# Building an interface on a helical phage protein, one substitution at a time

## The site and the starting binder

The most distinctive feature of this site was a tyrosine on a loop, set beside helices crowded with charged side chains. It belonged to a recombination protein from an unclassified member of the Caudoviricetes, the tailed phages. The binder was a nanobody, a single antibody domain that reaches its target mainly through three loops: CDR1, CDR2 and CDR3. Everything told here, structures and outcomes alike, was computed; no binding was measured.

Target sequence: MKADDPRRYPTYDDATLKRVIDELNGRIVQLQKAKQRAKLPQMQSELHAMRMEYKRREGAAKRAKYNGQHTTNPNEAG

Starting nanobody: QVQLQESGGGLVQAGGSLRLSCAASGRSTVLVGMGWFRQAPGKEREFVTAIMMFADRTNYADSVKGRFTISRDNAKNTAYLQMNSLKPEDTAVYYCAGILTTLISDIDMYDYWGQGTQVTVSS

Computed backbone of the complex, before any changes:
């Protein structure tokens, strides 16, 4: 993937990406209820991509927290 | 449910400039992209330009490249269309639209539409 790949949503913070996921999911449900199915496959594909990126960010955040705990400034602790 | 409101349309002489604004409001205002479309009398609505709200990605129709510039202000959930070097052929109703996917050049993927604002370019 290129560094500026829009499937990475490069300027979204995590909270904004979560809000977009929720809004897109809600819109998909609305279209399903209205039986307007023409664009659902593309929307569902995009929703999947958003959820995969969000999961990737959760994993990176856990790694950064782990690394921070191992690299905590000893002068502050000691 | 997002509501879109265009402003800034009007009458201008050929060679002139106009700046359109589109403010997104409603219960949820988060969008992935915003686009501008236009419809001249007797013609189909056509893509003009679009911007991702959260990425440095824009697309322009060939007919407006170099003359029109799209920009955004995420704090206001607003997109702007700066229209320079206007031609009589640019005369149309301009529609703002909002999208929840990254397919920002695909008119069929836009979920939210404004009411439109008239732009008239006189010779």
């Amino acid at each position: 993937m290129k560094a500026d790949d829009p499937r990475r949503y490069p300027t979204y913070d995590d909270a904004t990406l979560k809000r977009v996921i929720d809004e897109l999911n809600g819109r998909i449900v609305q279209l399903q209820k209205a039986k307007q199915r023409a664009k659902l496959p593309q929307m569902q594909s995009e929703l999947h991509a958003m959820r995969m990126e969000y999961k990737r960010r959760e994993g990176a955040a856990k790694r950064a927290k782990y690394n921070g705990q191992h690299t905590t400034n000893p002068n502050e602790a000691g | 449910q997002v509501q879109l409101q265009e402003s800034g349309g009007g009458l201008v002489q050929a060679g002139g400039s106009l700046r359109l604004s589109c403010a997104a409001s409603g219960r949820s205002t988060v969008l992935v992209g915003m686009g501008w479309f236009r419809q001249a009398p007797g013609k189909e609505r056509e893509f003009v330009t679009a911007i991702m709200m959260f990425a440095d990605r824009t697309n322009y129709a060939d007919s407006v490249k170099g003359r029109f510039t799209i920009s955004r202000d995420n704090a206001k959930n607003t997109a702007y269309l700066q229209m320079n070097s206007l031609k009589p052929e640019d005369t149309a109703v301009y529609y703002c639209a909002g999208i929840l996917t990254t397919l920002i050049s695909d008119i069929d993927m836009y979920d939210y539409w404004g009411q439109g604002t008239q732009v008239t370019v006189s010779s």

Numbers run sequentially along each chain as shown, not by an antibody numbering scheme. The loop tyrosine was target Tyr12. In the starting model, binder Phe54 in CDR2 packed against it and against target Thr16, while the backbone of Phe54 hydrogen-bonded to target Thr11. In CDR3, binder Asp111 formed salt bridges with target Arg27 and Lys39, and binder Thr102 hydrogen-bonded to target Glu46. In CDR1, binder Ser28 hydrogen-bonded to target Glu23, and Val30 packed on target Arg19 and Val20. Each variant below was compared with the baseline, meaning the best design so far.

## The CDR3 tip and the edge of CDR2

The L103Y variant, altered in CDR3, was predicted to bind the target better, and it became the baseline. Leu103 had packed on target Gln42, and Tyr103 packed on the same residue. One possible reason is that tyrosine, with its ring and hydroxyl, suited a polar neighbor better than a purely greasy side chain did.

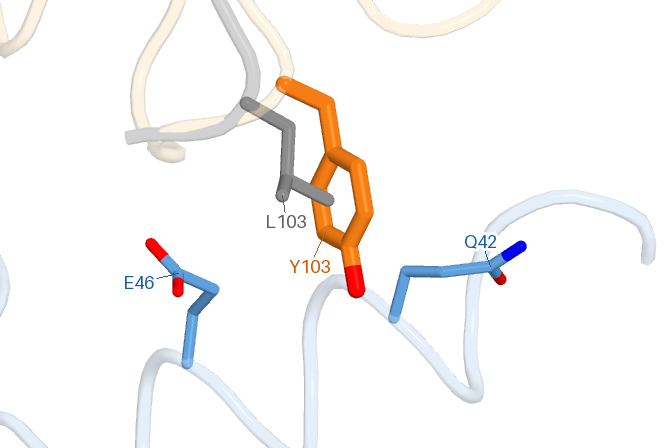
Close-up of L103Y near target Gln42 and Glu46, with the old side chain in gray, the new one in orange and the target's residues in blue. The close-ups each come from a single predicted structure, whose polar contacts are dashed; the text counts only contacts that most of the models share.

D56P, in CDR2, was expected to weaken binding, so Asp56 stayed. Neither the aspartate nor the proline made a steady contact with the target, so the contacts did not explain the loss. Proline does restrict the backbone, and a change in the loop's shape may have played a part.

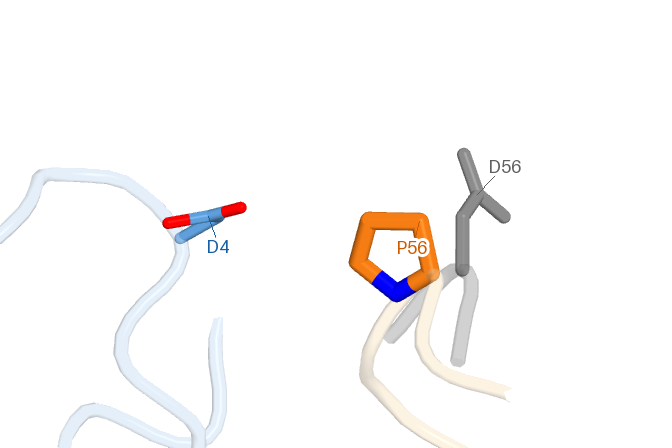
Close-up of D56P in CDR2, with target Asp4 drawn.

## Around the Tyr12 loop

What happened to predicted binding with L31M/T101S was that it went down sharply, and the baseline was kept. Leu31, in CDR1, had offered a backbone hydrogen bond to target Tyr12; Thr101, in CDR3, had packed on target Met43 and Glu46. The modelling settled on no reliable placement for the new side chains. Serine is smaller than threonine and may have filled its spot less well, but the two substitutions came together and neither could be blamed alone.

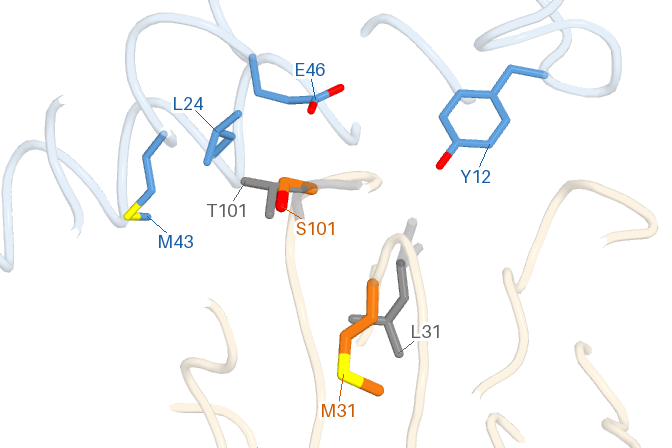
Close-up of T101S and L31M, with target Tyr12, Leu24, Met43 and Glu46 drawn.

The F54Y/M109A variant was predicted to bind far worse and was set aside. Phe54 had sat among target Pro6, Tyr9, Pro10, Thr11 and Tyr12, while Met109, in CDR3, had packed on target Lys39 and Gln42. Here too the model gave no trustworthy arrangement. Alanine is much smaller than methionine, so lost packing was a plausible contributor, though this pair could not separate it from the effect of the new tyrosine.

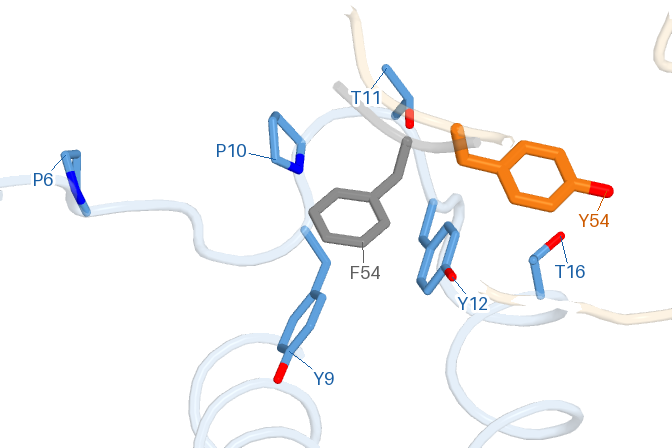
Close-up of F54Y, with target Pro6, Tyr9, Pro10, Thr11, Tyr12 and Thr16 drawn.

M52Q/D56P, both in CDR2, was expected to improve binding, and both substitutions joined the baseline. Met52 had made only a slight contact with target Pro6, and Gln52 made no steady one; Pro56 now lightly touched target Thr11. The comparison with D56P alone is instructive, because it was made against the same baseline and came out worse. With Pro56 present, then, M52Q made the difference, although M52Q was never tried by itself. The few contacts did not show why; glutamine's greater polarity may have suited an exposed position.

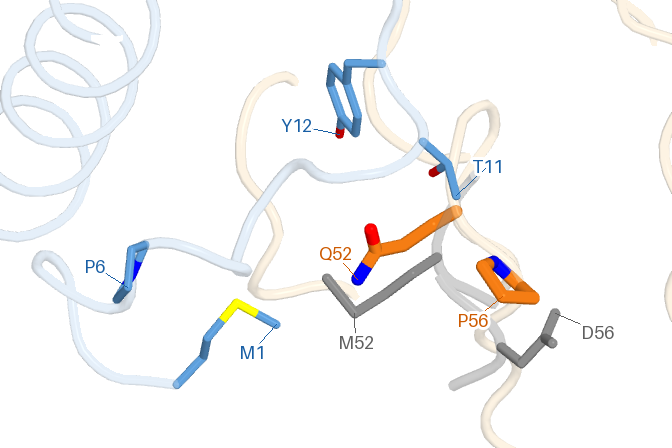
Close-up of M52Q and D56P, with target Met1, Pro6, Thr11 and Tyr12 drawn.

## CDR1 and the heart of CDR3

What happened to predicted binding with R27K/T29S, both in CDR1, was that it stayed about level, so neither was carried forward. The binder's own Arg27 had no steady target contact, and nor did Lys27. Thr29 had only grazed target Arg19, a touch that Ser29 lost. Both replacements were conservative, one keeping the positive charge and the other the hydroxyl, which fits the flat result.

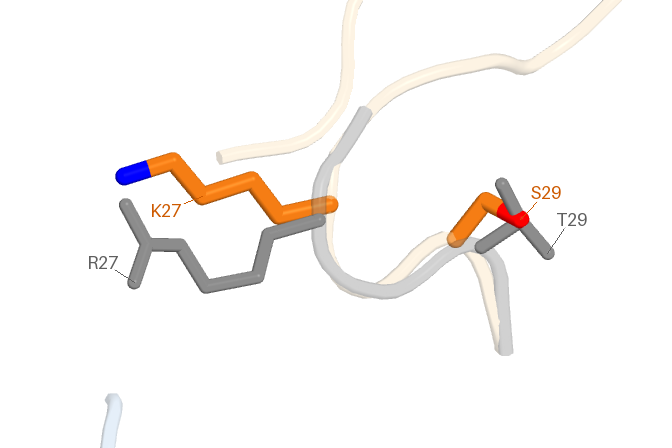
Close-up of T29S and R27K in CDR1, where no target residue lay close enough to be drawn.

The T101H variant was predicted to bind far worse, and Thr101 was retained. That threonine had packed on target Leu24, Met43 and Glu46, and the model found no dependable position for the histidine. Histidine is considerably larger and was probably hard to fit into a space occupied by a small side chain.

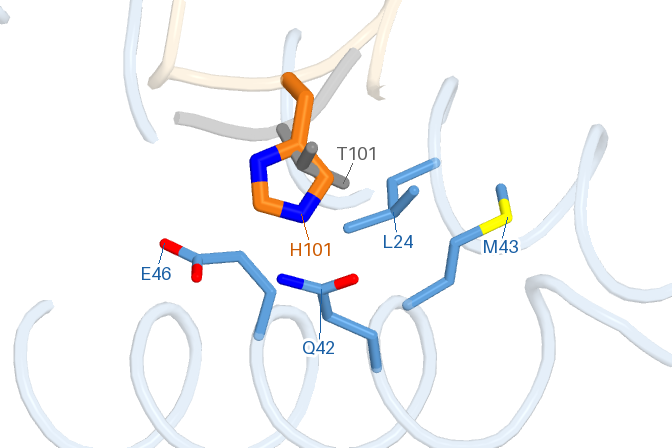
Close-up of T101H, with target Leu24, Gln42, Met43 and Glu46 drawn.

P56S/Y103W was expected to weaken binding severely, and the baseline stood. Ser56 lost the light touch on target Thr11 that Pro56 had made, while Trp103 packed on target Gln42 just as Tyr103 had. Such small differences did not account for so large a drop. Tryptophan's extra bulk may have been a burden, but the pairing left that open.

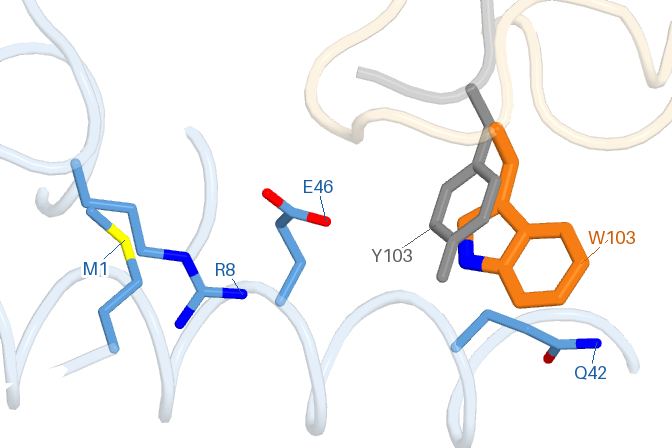
Close-up of Y103W, with target Met1, Arg8, Gln42 and Glu46 drawn.

## Glu46 and its neighbors

What happened to predicted binding with T102L/Y103F was that it fell steeply, and neither substitution was kept. Thr102 had hydrogen-bonded through its side chain to target Arg8 and Glu46, and through its backbone to Glu46. Leu102 instead packed on target Arg8 and Tyr9, with all of those hydrogen bonds gone. Phe103 made only light contacts with target Ala3, Gln42 and Glu46. Leucine's side chain cannot hydrogen-bond, a likely part of the loss, though the change at 103 came with it.

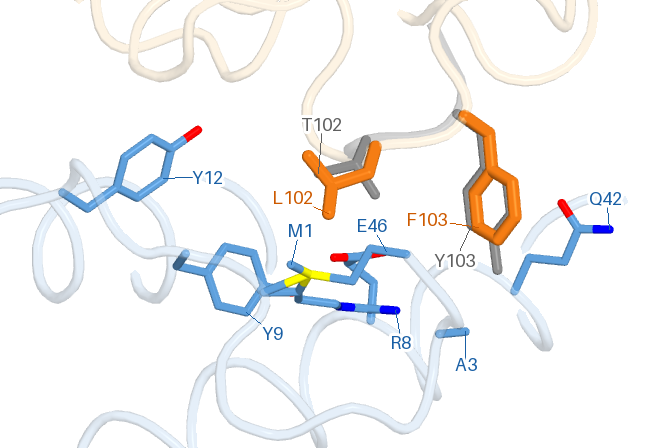
Close-up of T102L and Y103F, with target Met1, Ala3, Arg8, Tyr9, Tyr12, Gln42 and Glu46 drawn.

The P56V/D106S variant was predicted to bind worse, and the baseline did not change. Val56 lost the slight contact with target Thr11, and Ser106, in CDR3, lost a slight one with target Gln42. Two marginal touches disappeared together, which agrees with the direction of the result but does not say which mattered more.

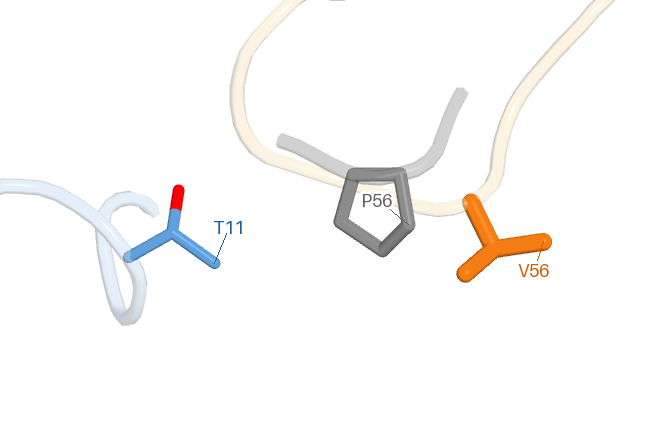
Close-up of P56V, with target Thr11 drawn.

T102N, tested alone, was expected to weaken binding greatly, so Thr102 remained. Asn102 preserved both the side-chain and the backbone hydrogen bonds to target Glu46, but lost the hydrogen bond to target Arg8 and the packing on Glu46. Asparagine is polar but lacks threonine's methyl group, so hydrogen-bonding ability alone was apparently not enough here.

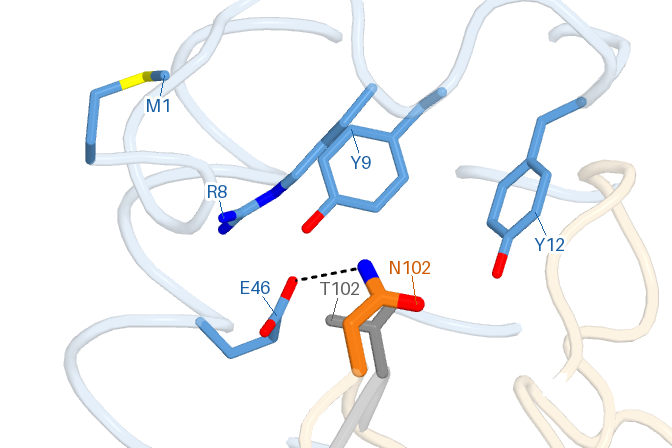
Close-up of T102N, with target Met1, Arg8, Tyr9, Tyr12 and Glu46 drawn.

## The charged corner and the CDR1 flank

What happened to predicted binding with F54Y/D111N was that it dropped heavily, and both substitutions were left out. Tyr54 kept its backbone hydrogen bond to target Thr11 and its packing on Tyr12, but no longer packed on Thr16. Asp111 had formed salt bridges with target Arg27 and Lys39; Asn111 only brushed target Arg27 and Met43. The backbone hydrogen bond from neighboring binder Tyr110 to target Lys39 vanished as well. Asparagine carries no charge and cannot form a salt bridge, a probable cause of much of the damage, although F54Y was present too.

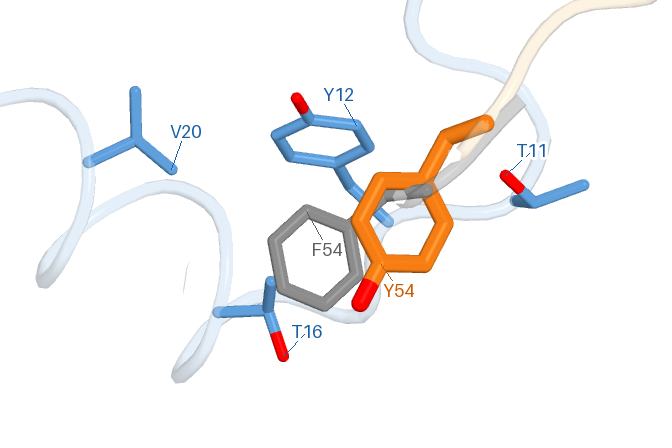
Close-up of F54Y, with target Thr11, Tyr12, Thr16 and Val20 drawn.

The S28Y variant, changed in CDR1, was predicted to bind about as well as the baseline, which was therefore kept. Ser28 had hydrogen-bonded to target Glu23; Tyr28 gave that up for light contacts with target Arg19 and Glu23. The larger surface may roughly have repaid the lost hydrogen bond.

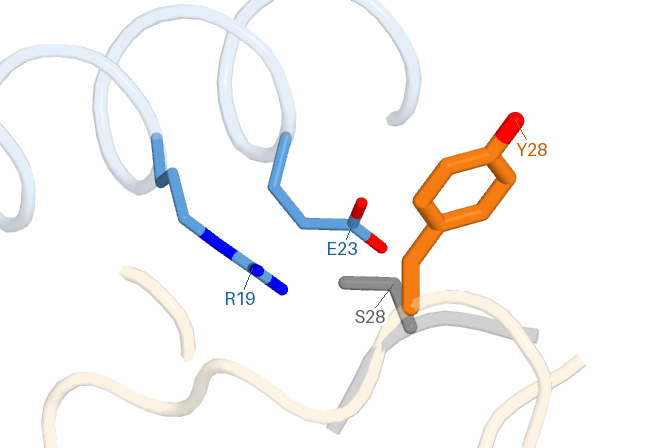
Close-up of S28Y, with target Arg19 and Glu23 drawn.

T29G/D108S was expected to weaken binding, and it was not adopted. Gly29 exchanged a faint touch on target Arg19 for faint touches on Thr16 and Val20. In CDR3, Asp108 had lightly met target Lys39, whereas Ser108 gave it a backbone hydrogen bond. The binder's Arg27 even gained a salt bridge with target Glu23. On contacts alone this looked like a gain, so they did not explain the decline; losing a negative charge near a lysine is one possible factor.

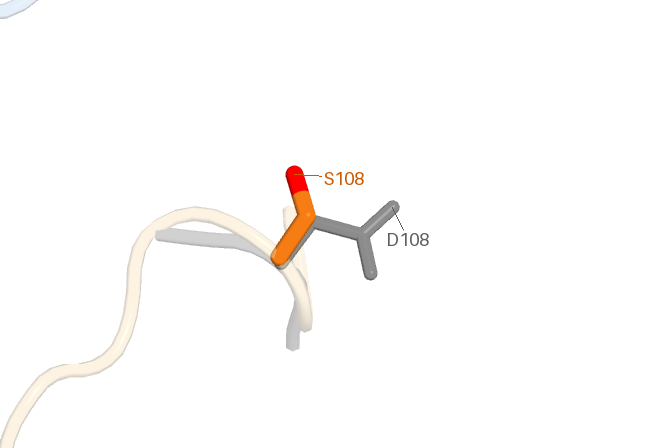
Close-up of D108S in CDR3, where no target residue lay close enough to be drawn.

## Tyr12 and Lys39 revisited

What happened to predicted binding with F54Y/Y103A was that it went up, and both substitutions entered the baseline. Tyr54 kept the backbone hydrogen bond to target Thr11 and the packing on Tyr12 and Thr16, and added packing on Val20. Ala103 merely skimmed target Gln42, where Tyr103 had packed. The wider contact at position 54 may have helped, since tyrosine keeps the aromatic ring, but the improvement belonged to the pair.

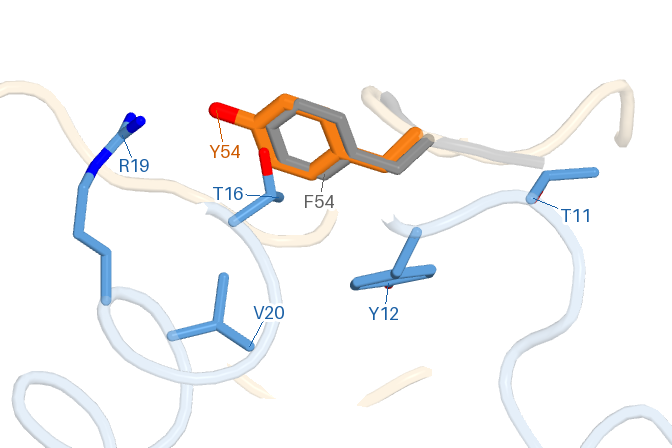
Close-up of F54Y, with target Thr11, Tyr12, Thr16, Arg19 and Val20 drawn.

The V30I/Y54R variant was predicted to bind far worse, and the baseline survived. Ile30 kept its packing on target Arg19 and Glu23 but lost Val20. Arg54 held the backbone hydrogen bond to target Thr11 and packed on Thr11 and Tyr12, losing Thr16 and Val20. A new salt bridge joined the binder's Arg27 to target Glu23, yet Ser28's hydrogen bond to that glutamate, Val32's packing on Val20 and Tyr110's backbone hydrogen bond to Lys39 all went. Replacing an aromatic ring with a charged, flexible chain probably hurt, though V30I shared in the result.

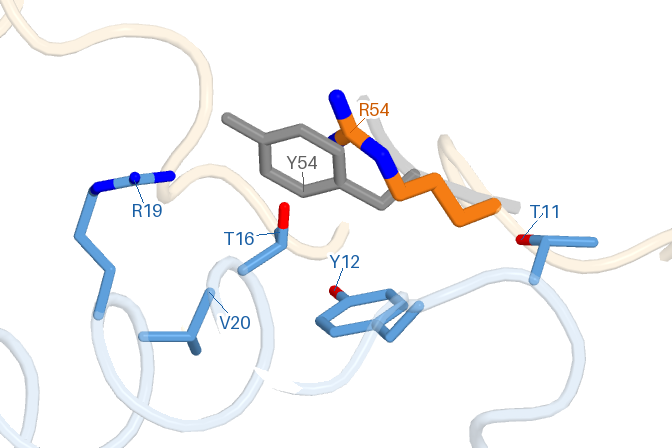
Close-up of Y54R, with target Thr11, Tyr12, Thr16, Arg19 and Val20 drawn.

M109R, on its own, was expected to weaken binding badly, and Met109 stayed. The methionine had packed on target Lys39 and Gln42; the model reached no convincing placement for the arginine. Putting a positive charge beside a lysine invites repulsion, a likely reason for the loss.

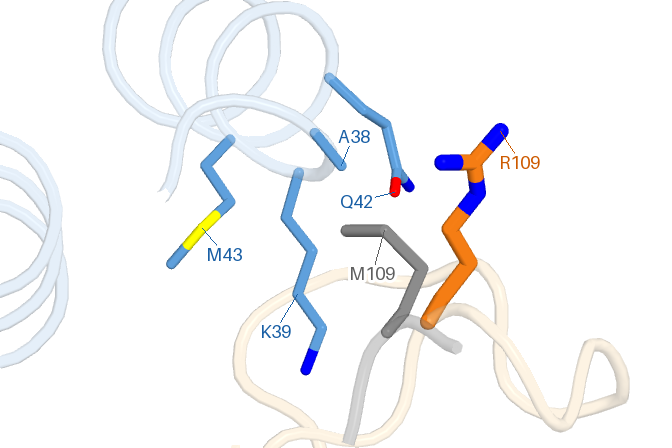
Close-up of M109R, with target Ala38, Lys39, Gln42 and Met43 drawn.

The best design overall was therefore the F54Y/Y103A variant, which differed from the starting nanobody by M52Q, F54Y, D56P and L103A. It was predicted to bind far better than the start.

Best design: QVQLQESGGGLVQAGGSLRLSCAASGRSTVLVGMGWFRQAPGKEREFVTAIQMYAPRTNYADSVKGRFTISRDNAKNTAYLQMNSLKPEDTAVYYCAGILTTAISDIDMYDYWGQGTQVTVSS

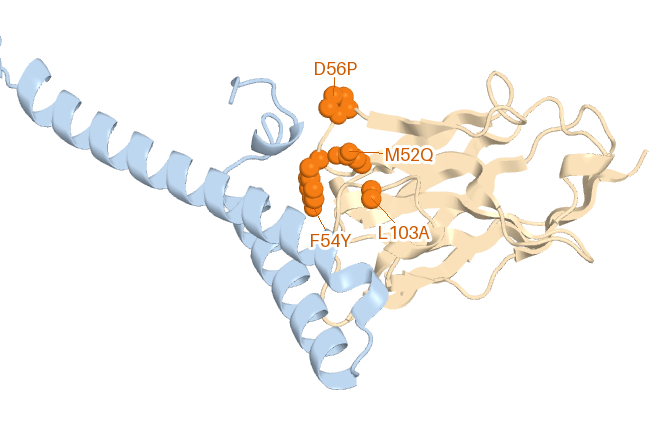
The whole final complex, with the target in pale blue, the binder in pale orange and the side chains that differ from the start shown as orange spheres.

## What this target wants from a binder

The predictions favored an aromatic side chain at binder position 54, against target Tyr12, Thr16 and Val20. Tyrosine appeared there in one improved variant and in two poor ones, each time with a partner, so its advantage over phenylalanine stayed unproven; arginine fared badly, also in company.

Position 102 favored threonine, which both hydrogen-bonded to and packed on target Glu46. Asparagine alone was predicted to be much worse, and leucine did poorly alongside another change. Position 101 favored threonine as well: histidine alone was strongly disfavored, and serine failed within a pair.

Near target Arg27 and Lys39, the predictions favored a negative charge at position 111 and an uncharged, well-packing methionine at 109. Arginine at 109 was clearly disfavored, while the cases against alanine there and asparagine at 111 rested on paired substitutions.

Other positions were more forgiving or more dependent on context. Position 28 accepted serine or tyrosine about equally. At 103, tyrosine improved on leucine, and alanine was later accepted together with Tyr54, so a large side chain was not essential. Proline at 56 was unfavorable alone but part of an improvement with Gln52, a reminder that a substitution's predicted value can depend on its neighbors.

In short, the predictions favored keeping the threonines facing Glu46 and Met43, the aspartate facing Arg27 and Lys39, and an aromatic ring on Tyr12, and avoiding added positive charge beside Lys39 or extra bulk at position 101.